Researcher: What stands out at this site is a phenylalanine on one of the target's helices, the only phenylalanine among the residues the binder meets. The target is a cyclic nucleotide-binding domain-containing protein from Betaproteobacteria, and the binder is a nanobody. Here are the two chains, numbered straight along each sequence.

Target: MWILSLLKPDPPLASHFMPGKIHHVPAGCALFEEGDAGDTMYILTHGSAEISSPARAVEPLGPGAIVGELSLVAPGPRPATVKARQDCEFVAVDARSFQDIVRDNPAFALEVMRSLARRLPATPQG

Starting nanobody: EVQLVESGGGLVQAGGSLRLSCAASGSISSIFLMGWYRQAPGKQRVVVASILINGNTSYSNSVKGRFTISRDNAKNTVYLQMNSLKPEDTAVYYCWLITLSQDFYWGQGTQVTVSS

Folding the sequences together gives this model.
């Protein structure tokens, strides 16, 4: 384990997911890809993007959209790719900031849960 | 309908200061995130600053240390204090906001012109 940790590159400084950090993603580039490690959600503040996964058709995203909320709730591999259709700006919201916001604004937790529900795969039949 | 009204723009000499305001009116739920971007003629839009409902701020590198974003949640208003202005800060400044229910709104912009 220790030797394998020495062989892995550190994540870039931009991936530290600082609260309120503005993330610029050029057209054609991904904010994150399926399988990437993650623990932060993002809010699209400018531009247009799309979210896709093997289980679901491509969903277009406009400003106000929440992405990455599953990995904020349950840290681990990203279940989907978010790709910029045009130059985009995102604001990162880490778990601490999310908890602070929900404390005073519990309805926001429901909005995040609705976003999660919209993006879950259909329940398998049989 | 929600409307955003920017104010405080104008003409100022380099080294001067301006304070922009943007007030949200209408039937609006709690504002999750507010911010500013700017666009100079013939150039791409650039982000300036944002502020979360919990008060956390973020700035572009070009304005860090010179600009301060703040908000008054009771008035649904965001402010941008711009100090040590440079000619390259000349642009139309647009406010924007996102509500806790993920609605996005933006204003019509206010002109800031910084003369050398």
């Amino acid at each position: 384990m220790w030797i394998l940790s020495l062989l892995k590159p550190d994540p870039p400084l931009a991936s530290h997911f600082m609260p309120g950090k503005i993330h610029h993603v050029p057209a054609g580039c991904a904010l994150f890809e399926e399988g990437d490690a993650g623990d932060t959600m993002y809010i699209l503040t400018h531009g247009s993007a799309e979210i896709s996964s093997p289980a679901r058709a491509v969903e277009p995203l406009g400003p106000g959209a929440i992405v990455g909320e599953l990995s904020l709730v349950a840290p681990g591999p990203r279940p989907a790719t978010v790709k910029a259709r045009q130059d985009c700006e995102f604001v990162a919201v880490d778990a601490r900031s999310f908890q602070d916001i929900v404390r005073d604004n519990p309805a926001f937790a429901l909005e995040v849960m609705r976003s999660l529900a919209r993006r879950l795969p259909a329940t398998p039949q049989g | 309908e929600v409307q955003l009204v920017e104010s405080g723009g104008g003409l100022v000499q380099a080294g001067g200061s301006l304070r922009l305001s943007c007030a949200a009116s209408g039937s609006i739920s709690s504002i999750f995130l507010m911010g500013w971007y700017r666009q100079a003629p013939g150039k791409q839009r650039v982000v300036v600053a944002s502020i979360l409902i919990n008060g956390n701020t973020s700035y572009s590198n070009s304005v860090k240390g010179r600009f301060t974003i703040s908000r008054d949640n009771a008035k649904n208003t965001v402010y941008l204090q711009m100090n040590s202005l440079k000619p390259e800060d000349t642009a139309v400044y647009y406010c924007w906001l996102i509500t806790l229910s993920q609605d996005f709104y933006w204003g019509q912009g206010t002109q800031v012109t910084v003369s050398s």

What does that phenylalanine face?

Modeller: Target Phe108 faces binder Phe32, in the first CDR loop, which also packs against target Ile43 and Ile101. Binder Leu100, in the third loop, covers Phe108 and Asn105. On the other side, binder Ser58 hydrogen-bonds to the backbone of target Gly20. Everything here, structures and binding effects alike, is predicted by computation, and none of it is measured.

Researcher: Round one starts from that template. Label the F32D, I98Y and Q102Y variant as gain, loss or neutral with respect to binding.

Modeller: Loss, and a large one by prediction, so the template stays. Phe32 sits on Ile43, Ile101 and Phe108 of the target, Ile98 packs on Thr45 and Gly64, and the Gln102 side chain hydrogen-bonds to the backbone of Ile66. The variant has no reliable modelled pose, so its new contacts are unknown. A likely problem is Asp32, which puts a negative charge against a greasy patch, but the three edits can't be separated.

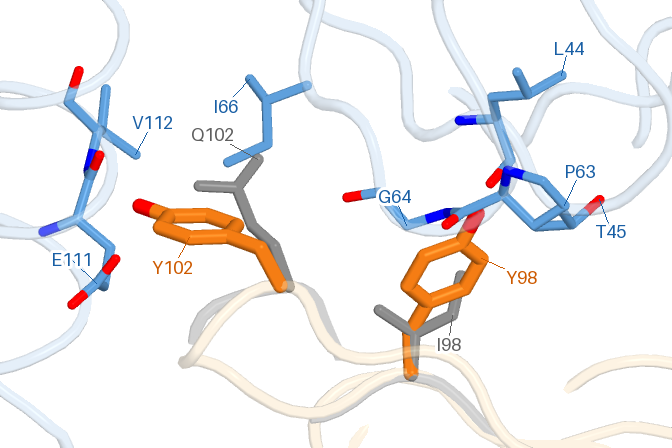
Close-up of Q102Y and I98Y laid onto the earlier pose, with the old side chains gray, the new ones orange and target residues, including Thr45, Gly64 and Ile66, blue. These views use one predicted model apiece and draw its polar contacts as dashes; some don't hold up in repeat predictions, and the text doesn't count them.

Researcher: Round two combines F32L, L33N and N54Q. Would you keep the variant or drop it?

Modeller: Drop it; predicted binding suffers, though less severely than in round one. In the template, Leu33 packs on target Val91 and Asn54 on target Ile101, while Phe32 holds its three-residue patch. The model can't place this variant with confidence. Asn33 probably hurts, being polar where Leu33 met a nonpolar valine, but no single edit can be blamed.

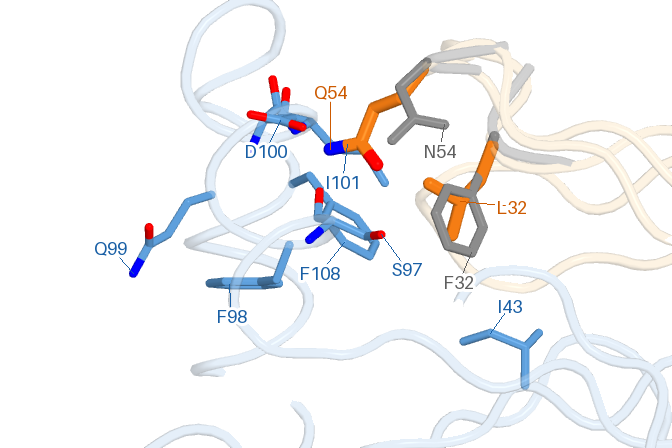
Close-up of N54Q and F32L laid onto the earlier pose, with target Ile43, Asp100, Ile101 and Phe108 among the residues drawn.

Researcher: Now a pair, L33I and N54G. Up, down or flat: binding after these edits?

Modeller: Down, by a wide predicted margin, and the template is unchanged. Leu33 to isoleucine swaps one nonpolar side chain for another of the same size. Asn54 to glycine is more drastic, since it removes the side chain that packs on target Ile101. That lost contact may be the cause, but the variant's pose is too uncertain to confirm it.

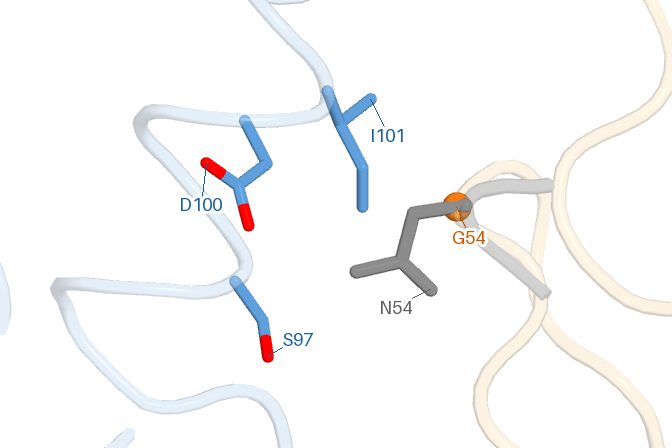
Close-up of N54G laid onto the earlier pose, with target Ser97, Asp100 and Ile101.

Researcher: The next round stays in the second loop. Do S50A, L52F and S58Y together reduce the binder's affinity for the target?

Modeller: Yes, the prediction is a large reduction, so they are dropped. Ser50 only grazes target Ile22 and Val91, and Leu52 only grazes Val93. Ser58 does more: its side chain hydrogen-bonds to the Gly20 backbone, and it packs on Gly20, Lys21 and Ile22. Tyr58 brings a much larger ring to that spot, which may not fit. No trustworthy pose emerges to show where it goes.

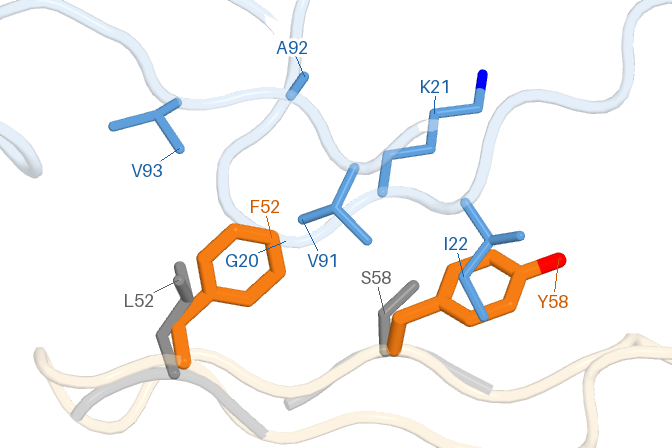
Close-up of S58Y and L52F laid onto the earlier pose, with target Gly20, Lys21, Ile22 and Val93 among the residues drawn.

Researcher: Next come S50Q, L100Y and S101N. Is this set bad news for the binding of the binder?

Modeller: Yes, it's bad news: a large predicted loss, with the template kept. Leu100 packs on target Asn105 and Phe108, while Ser101 lies at the edge of Glu111 and Ser50 at the edge of Ile22 and Val91. Tyr100 keeps some nonpolar surface but adds a polar hydroxyl, which may suit Phe108 poorly. The new contacts can't be read, and the other two edits may share the blame.

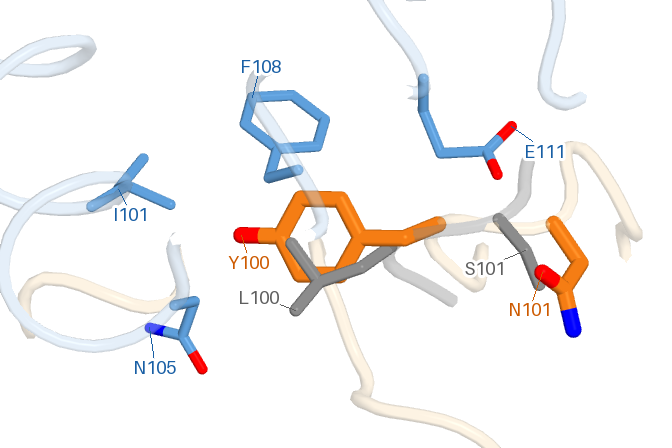
Close-up of L100Y and S101N laid onto the earlier pose, with target Ile101, Asn105, Phe108 and Glu111.

Researcher: Round six changes Ser58 and Leu100 together. Label the S58R and L100N variant: gain, loss or neutral?

Modeller: Loss, again large in the predictions, and neither edit is carried forward. Arg58 replaces a small side chain bonded to the Gly20 backbone with a long, charged one. Asn100 puts a polar amide where leucine packed on target Asn105 and Phe108. Either could plausibly weaken the fit, and with no dependable pose the two effects stay tangled.

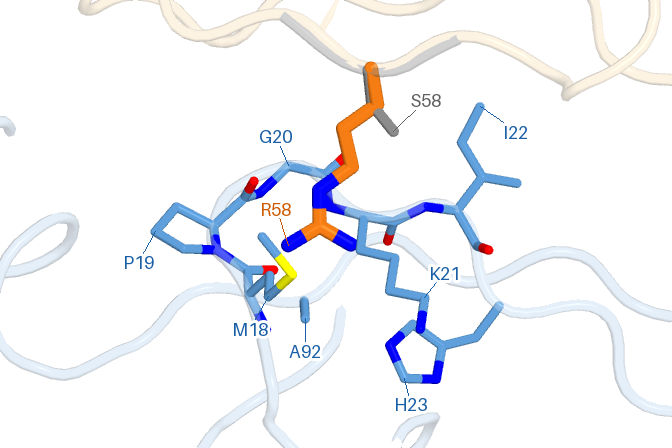
Close-up of S58R laid onto the earlier pose, with target Pro19, Gly20, Lys21 and Ile22 among the residues drawn.

Researcher: L33Y and L100R come next. Keep the variant or drop it?

Modeller: Drop it; binding is predicted to suffer badly. Both positions hold leucines in the template, Leu33 on target Val91 and Leu100 on target Asn105 and Phe108. Tyr33 is bulkier and carries a hydroxyl, and Arg100 carries a positive charge. The charge looks costly beside Phe108, but that is an inference, since the variant's contacts aren't resolved.

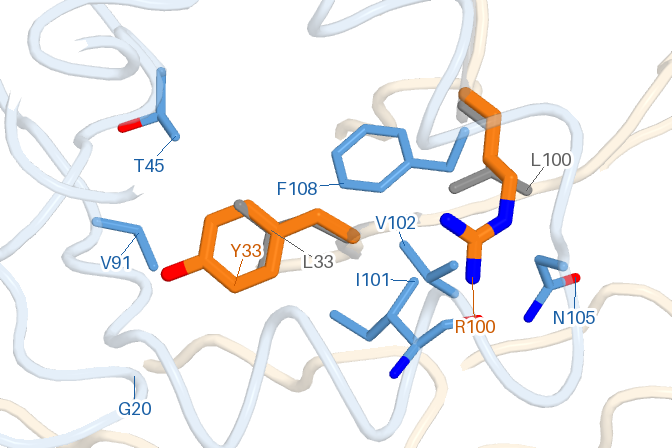
Close-up of L33Y and L100R laid onto the earlier pose, with target Val91, Asn105 and Phe108 among the residues drawn.

Researcher: This round takes two serines at the margin, S30H and S50R. Is binding up, down or flat?

Modeller: Down, and far down by prediction, so both serines stay. Neither makes much contact: Ser30 skims target Asn105, and Ser50 skims Ile22 and Val91. Arg50 would bring a long, charged side chain toward those two nonpolar residues, which may be what hurts. His30 can't be cleared, because the pair was only modelled together and without a firm pose.

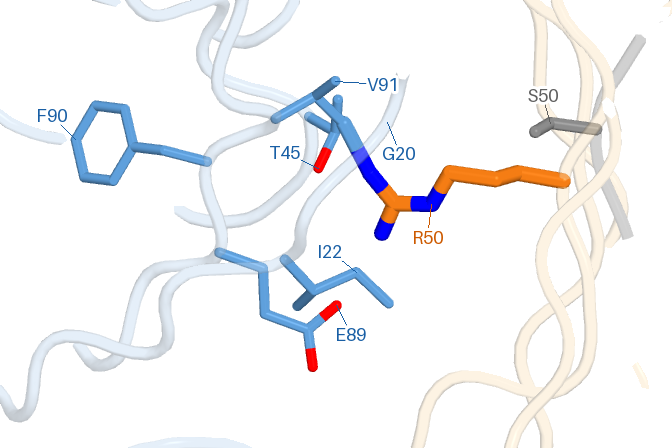
Close-up of S50R, with target Gly20, Ile22, Glu89 and Val91 among the residues drawn.

Researcher: Two phenylalanines change next. Does the F32P and F104S pair reduce the binder's affinity?

Modeller: Yes, a large reduction is predicted, and the template stands. Phe32 covers target Ile43, Ile101 and Phe108, and Phe104 packs on target Pro63. Proline and serine are both much smaller, so the likely cost is lost nonpolar cover at one or both places. The model doesn't settle on how the variant would sit.

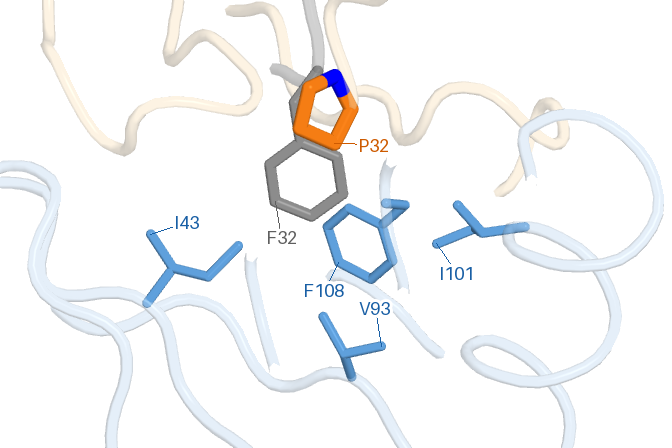
Close-up of F32P, with target Ile43, Val93, Ile101 and Phe108.

Researcher: L33I returns, now alongside S29G. Is this pair bad news for binding?

Modeller: No, it's good news: a large predicted improvement, and both edits enter the template. Ile33 packs on target Ile43, where Leu33 had packed on Val91. Binder Thr57 also gains a backbone-to-backbone hydrogen bond with target Gly20. Residue 29 has no steady target contact before or after, so the contacts don't show what Gly29 contributes. Since L33I lost heavily beside N54G, suspicion there shifts toward Gly54, though the partner edits differ.

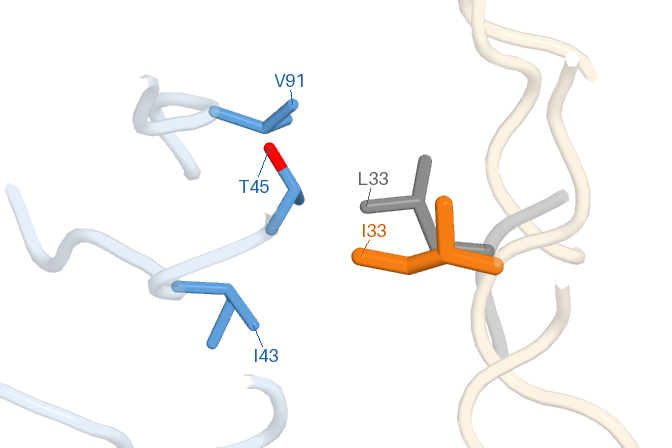
Close-up of L33I, with target Ile43, Thr45 and Val91.

Researcher: With that as the template, label I53M plus Y59V: gain, loss or neutral?

Modeller: Loss, a large one in the predictions. Met53 still packs on target Ile101, as Ile53 did. Tyr59 packed on target Pro19 and shared a backbone-to-backbone hydrogen bond with Gly20; Val59 has neither and only brushes Ile22. Thr57 loses its own backbone bond to Gly20 as well. New hydrogen bonds from Ser30 to Asn105 and from Asn54 to Asp100 apparently don't compensate. The weakened hold on Gly20 is the likelier reason, and the template stays.

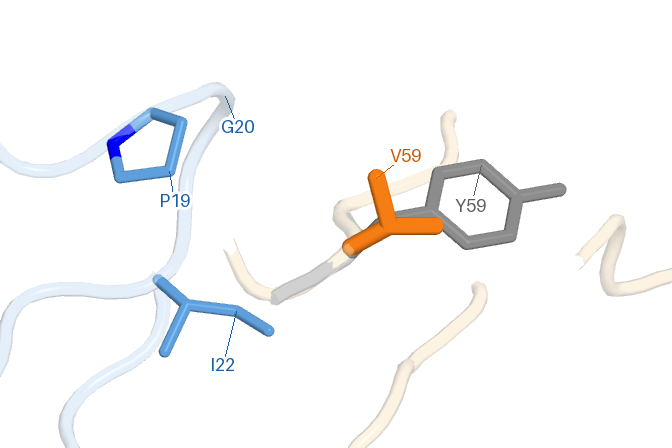
Close-up of Y59V, with target Pro19, Gly20 and Ile22.

Researcher: Then N56L and W96V. Keep them or drop them?

Modeller: Drop them; predicted binding suffers heavily. Asn56 hydrogen-bonds to target Ser97 and packs on His16, and Trp96 packs on target Thr45. Leucine's side chain can't make a hydrogen bond, and valine covers far less surface than tryptophan. Either loss might matter, but no convincing pose is available to tell them apart.

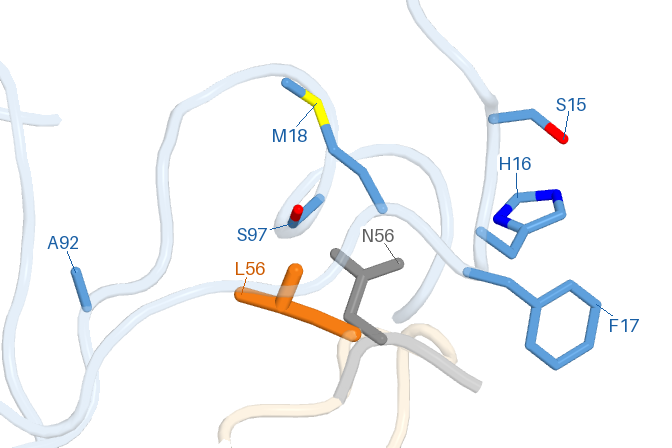
Close-up of N56L laid onto the earlier pose, with target His16, Ala92 and Ser97 among the residues drawn.

Researcher: S30E and L100F are next. Up, down or flat?

Modeller: Up, a plain predicted gain, and both join the template. Phe100 keeps Leu100's contacts with target Asn105 and Phe108 and adds Ile101, as a larger nonpolar side chain could. Glu30 only grazes target Ala107, where Ser30 had grazed Asn105, so its share is unclear.

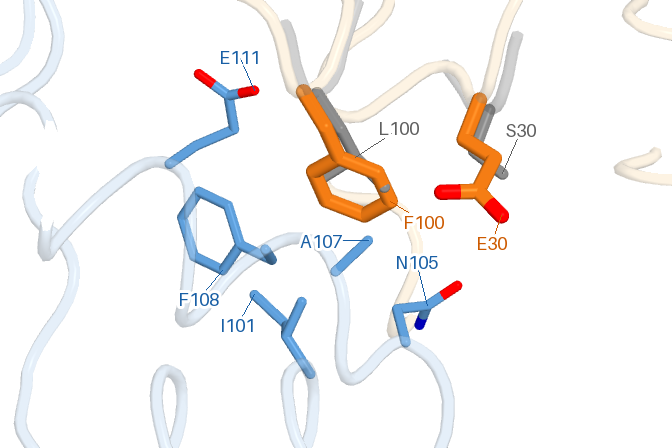
Close-up of L100F and S30E, with target Ile101, Asn105, Ala107, Phe108 and Glu111.

Researcher: This round reverses two accepted edits, G29S and F100L. Does that reduce affinity?

Modeller: Yes, a plain reduction is predicted, so Gly29 and Phe100 remain. Leu100 still packs on target Asn105 and Phe108 but gives up Ile101, which may account for part of the drop. Residue 29 again has no steady contact, so any effect of Ser29 goes unexplained.

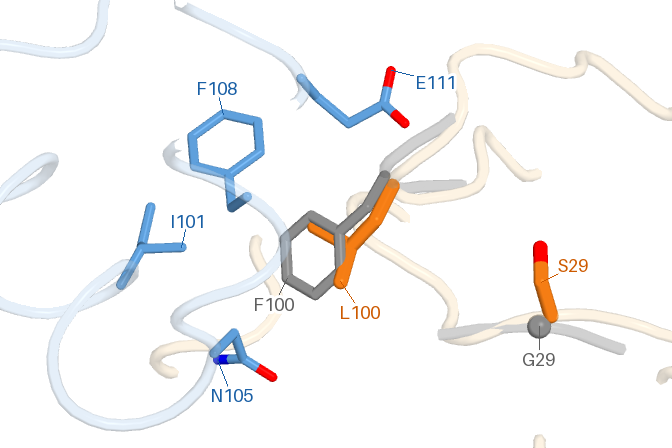
Close-up of F100L and G29S, with target Ile101, Asn105, Phe108 and Glu111.

Researcher: What about F32H with S58T: is it bad news for binding?

Modeller: Yes, it's bad news, with a large predicted loss and no change to the template. Phe32 now packs on target Ile43 and Phe108, and Ser58 on Gly20. His32 is more polar than phenylalanine, a doubtful match for those nonpolar neighbours. Thr58 is only slightly larger than serine, yet it can't be ruled out, as the pose is unclear.

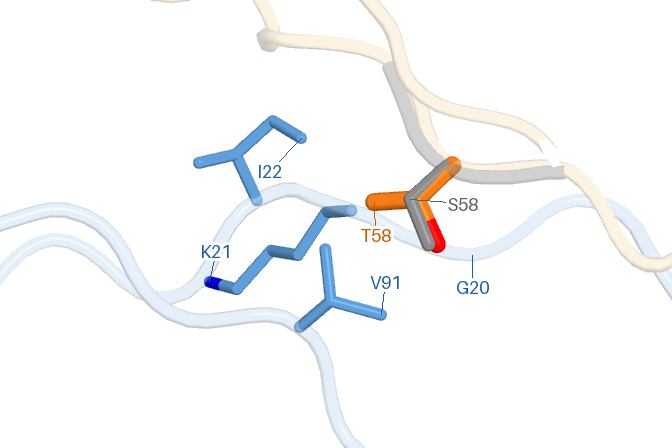
Close-up of S58T laid onto the earlier pose, with target Gly20, Lys21, Ile22 and Val91.

Researcher: Now three edits: F32L, Y59F and F100L. Gain, loss or neutral?

Modeller: Gain, a plain one by prediction, and all three enter the template. Leu32 packs on target Ile43, Ile101 and Phe108, so it picks up Ile101 just as Leu100 lets it go. Phe59 keeps the backbone-to-backbone bond with Gly20 without tyrosine's hydroxyl. Ile33 moves from Ile43 back to Val91. The nonpolar patch seems to be shared out differently rather than lost, though which edit helps most isn't known.

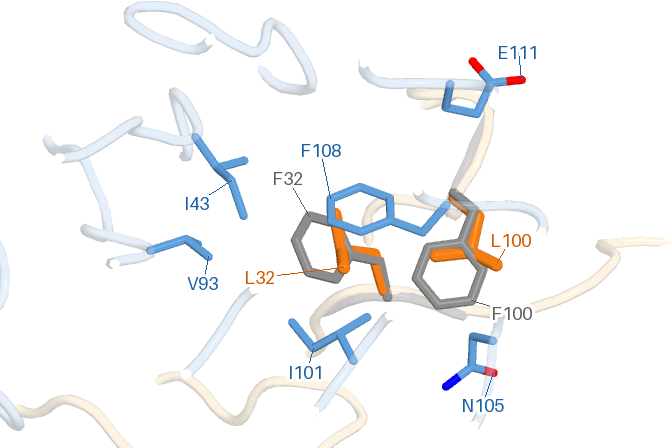
Close-up of F32L and F100L, with target Ile43, Ile101, Asn105 and Phe108 among the residues drawn.

Researcher: And L52M with S58I: keep or drop?

Modeller: Drop the pair; a plain loss in binding is predicted. Ile58 packs on target Gly20, Lys21, Ile22 and Val91, more than Ser58 did. But Met52 loses Leu52's packing on Val93, Leu32 loses Ile43, and Val47 loses Ile22, while Ile33 trades Val91 for Ile43. The extra bulk at 58 may come at the expense of packing elsewhere.

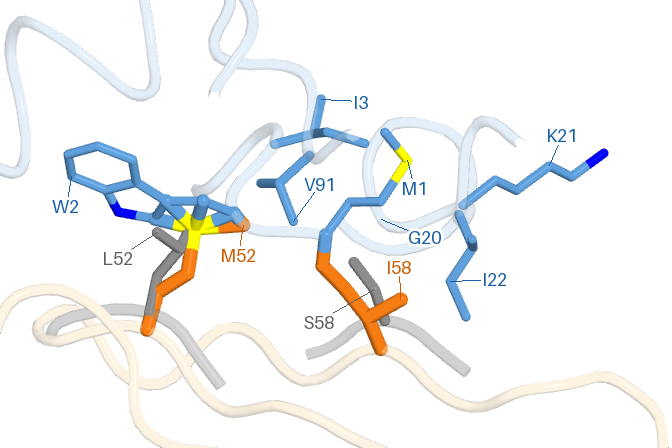
Close-up of S58I and L52M, with target Gly20, Lys21, Ile22 and Val91 among the residues drawn.

Researcher: So which design is the overall best, and how does it differ from the start?

Modeller: It is the template from the F32L, Y59F and F100L round, predicted to bind far better than the start. It carries S29G, S30E, F32L, L33I and Y59F, with Leu100 back as it began.

Best design: EVQLVESGGGLVQAGGSLRLSCAASGSIGEILIMGWYRQAPGKQRVVVASILINGNTSFSNSVKGRFTISRDNAKNTVYLQMNSLKPEDTAVYYCWLITLSQDFYWGQGTQVTVSS

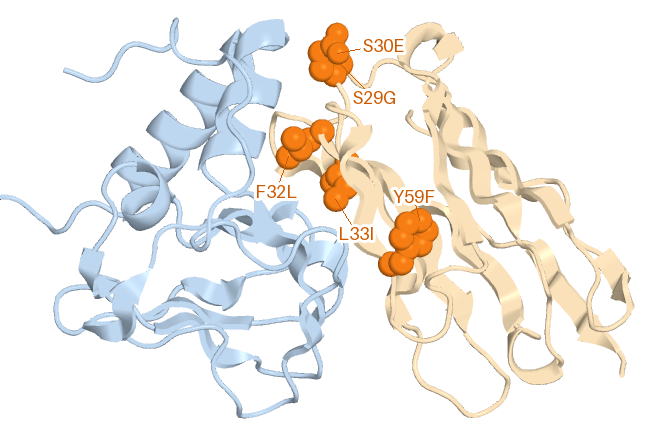
The whole final complex, with the target pale blue, the binder pale orange and the side chains that differ from the start as orange spheres.

Researcher: What does this target want from a binder?

Modeller: The predictions favor nonpolar side chains around target Ile43, Val91, Ile101 and Phe108. At binder position 32, leucine or phenylalanine serves, while aspartate, histidine and proline all appear in losing sets. Position 33 favors isoleucine; asparagine and tyrosine fared badly there. Position 100 accepts leucine or phenylalanine, but not, it seems, tyrosine, asparagine or arginine.

Around target Gly20, they favor a small serine at 58, since tyrosine, arginine, threonine and isoleucine each came with a loss. An aromatic residue at 59 goes with the backbone link to Gly20, which valine lost. Ser50 also looks best left alone.

Asn54 by Asp100 and Ile101, and Asn56 bonded to Ser97, are worth keeping, as are Leu52 on Val93, Trp96 on Thr45, Ile98 on Thr45 and Gly64, Gln102 on Ile66 and Phe104 on Pro63. Arg45 on His46 and Val47 on Ile22, Thr45 and Glu89 complete the interface, though neither was varied.

Avoid charge or added polarity in the nonpolar patch, and bulk beside Gly20. Most edits came in groups, so these are leanings, not isolated effects. Gly29 and Glu30 belong to the best design, but their contacts don't explain why.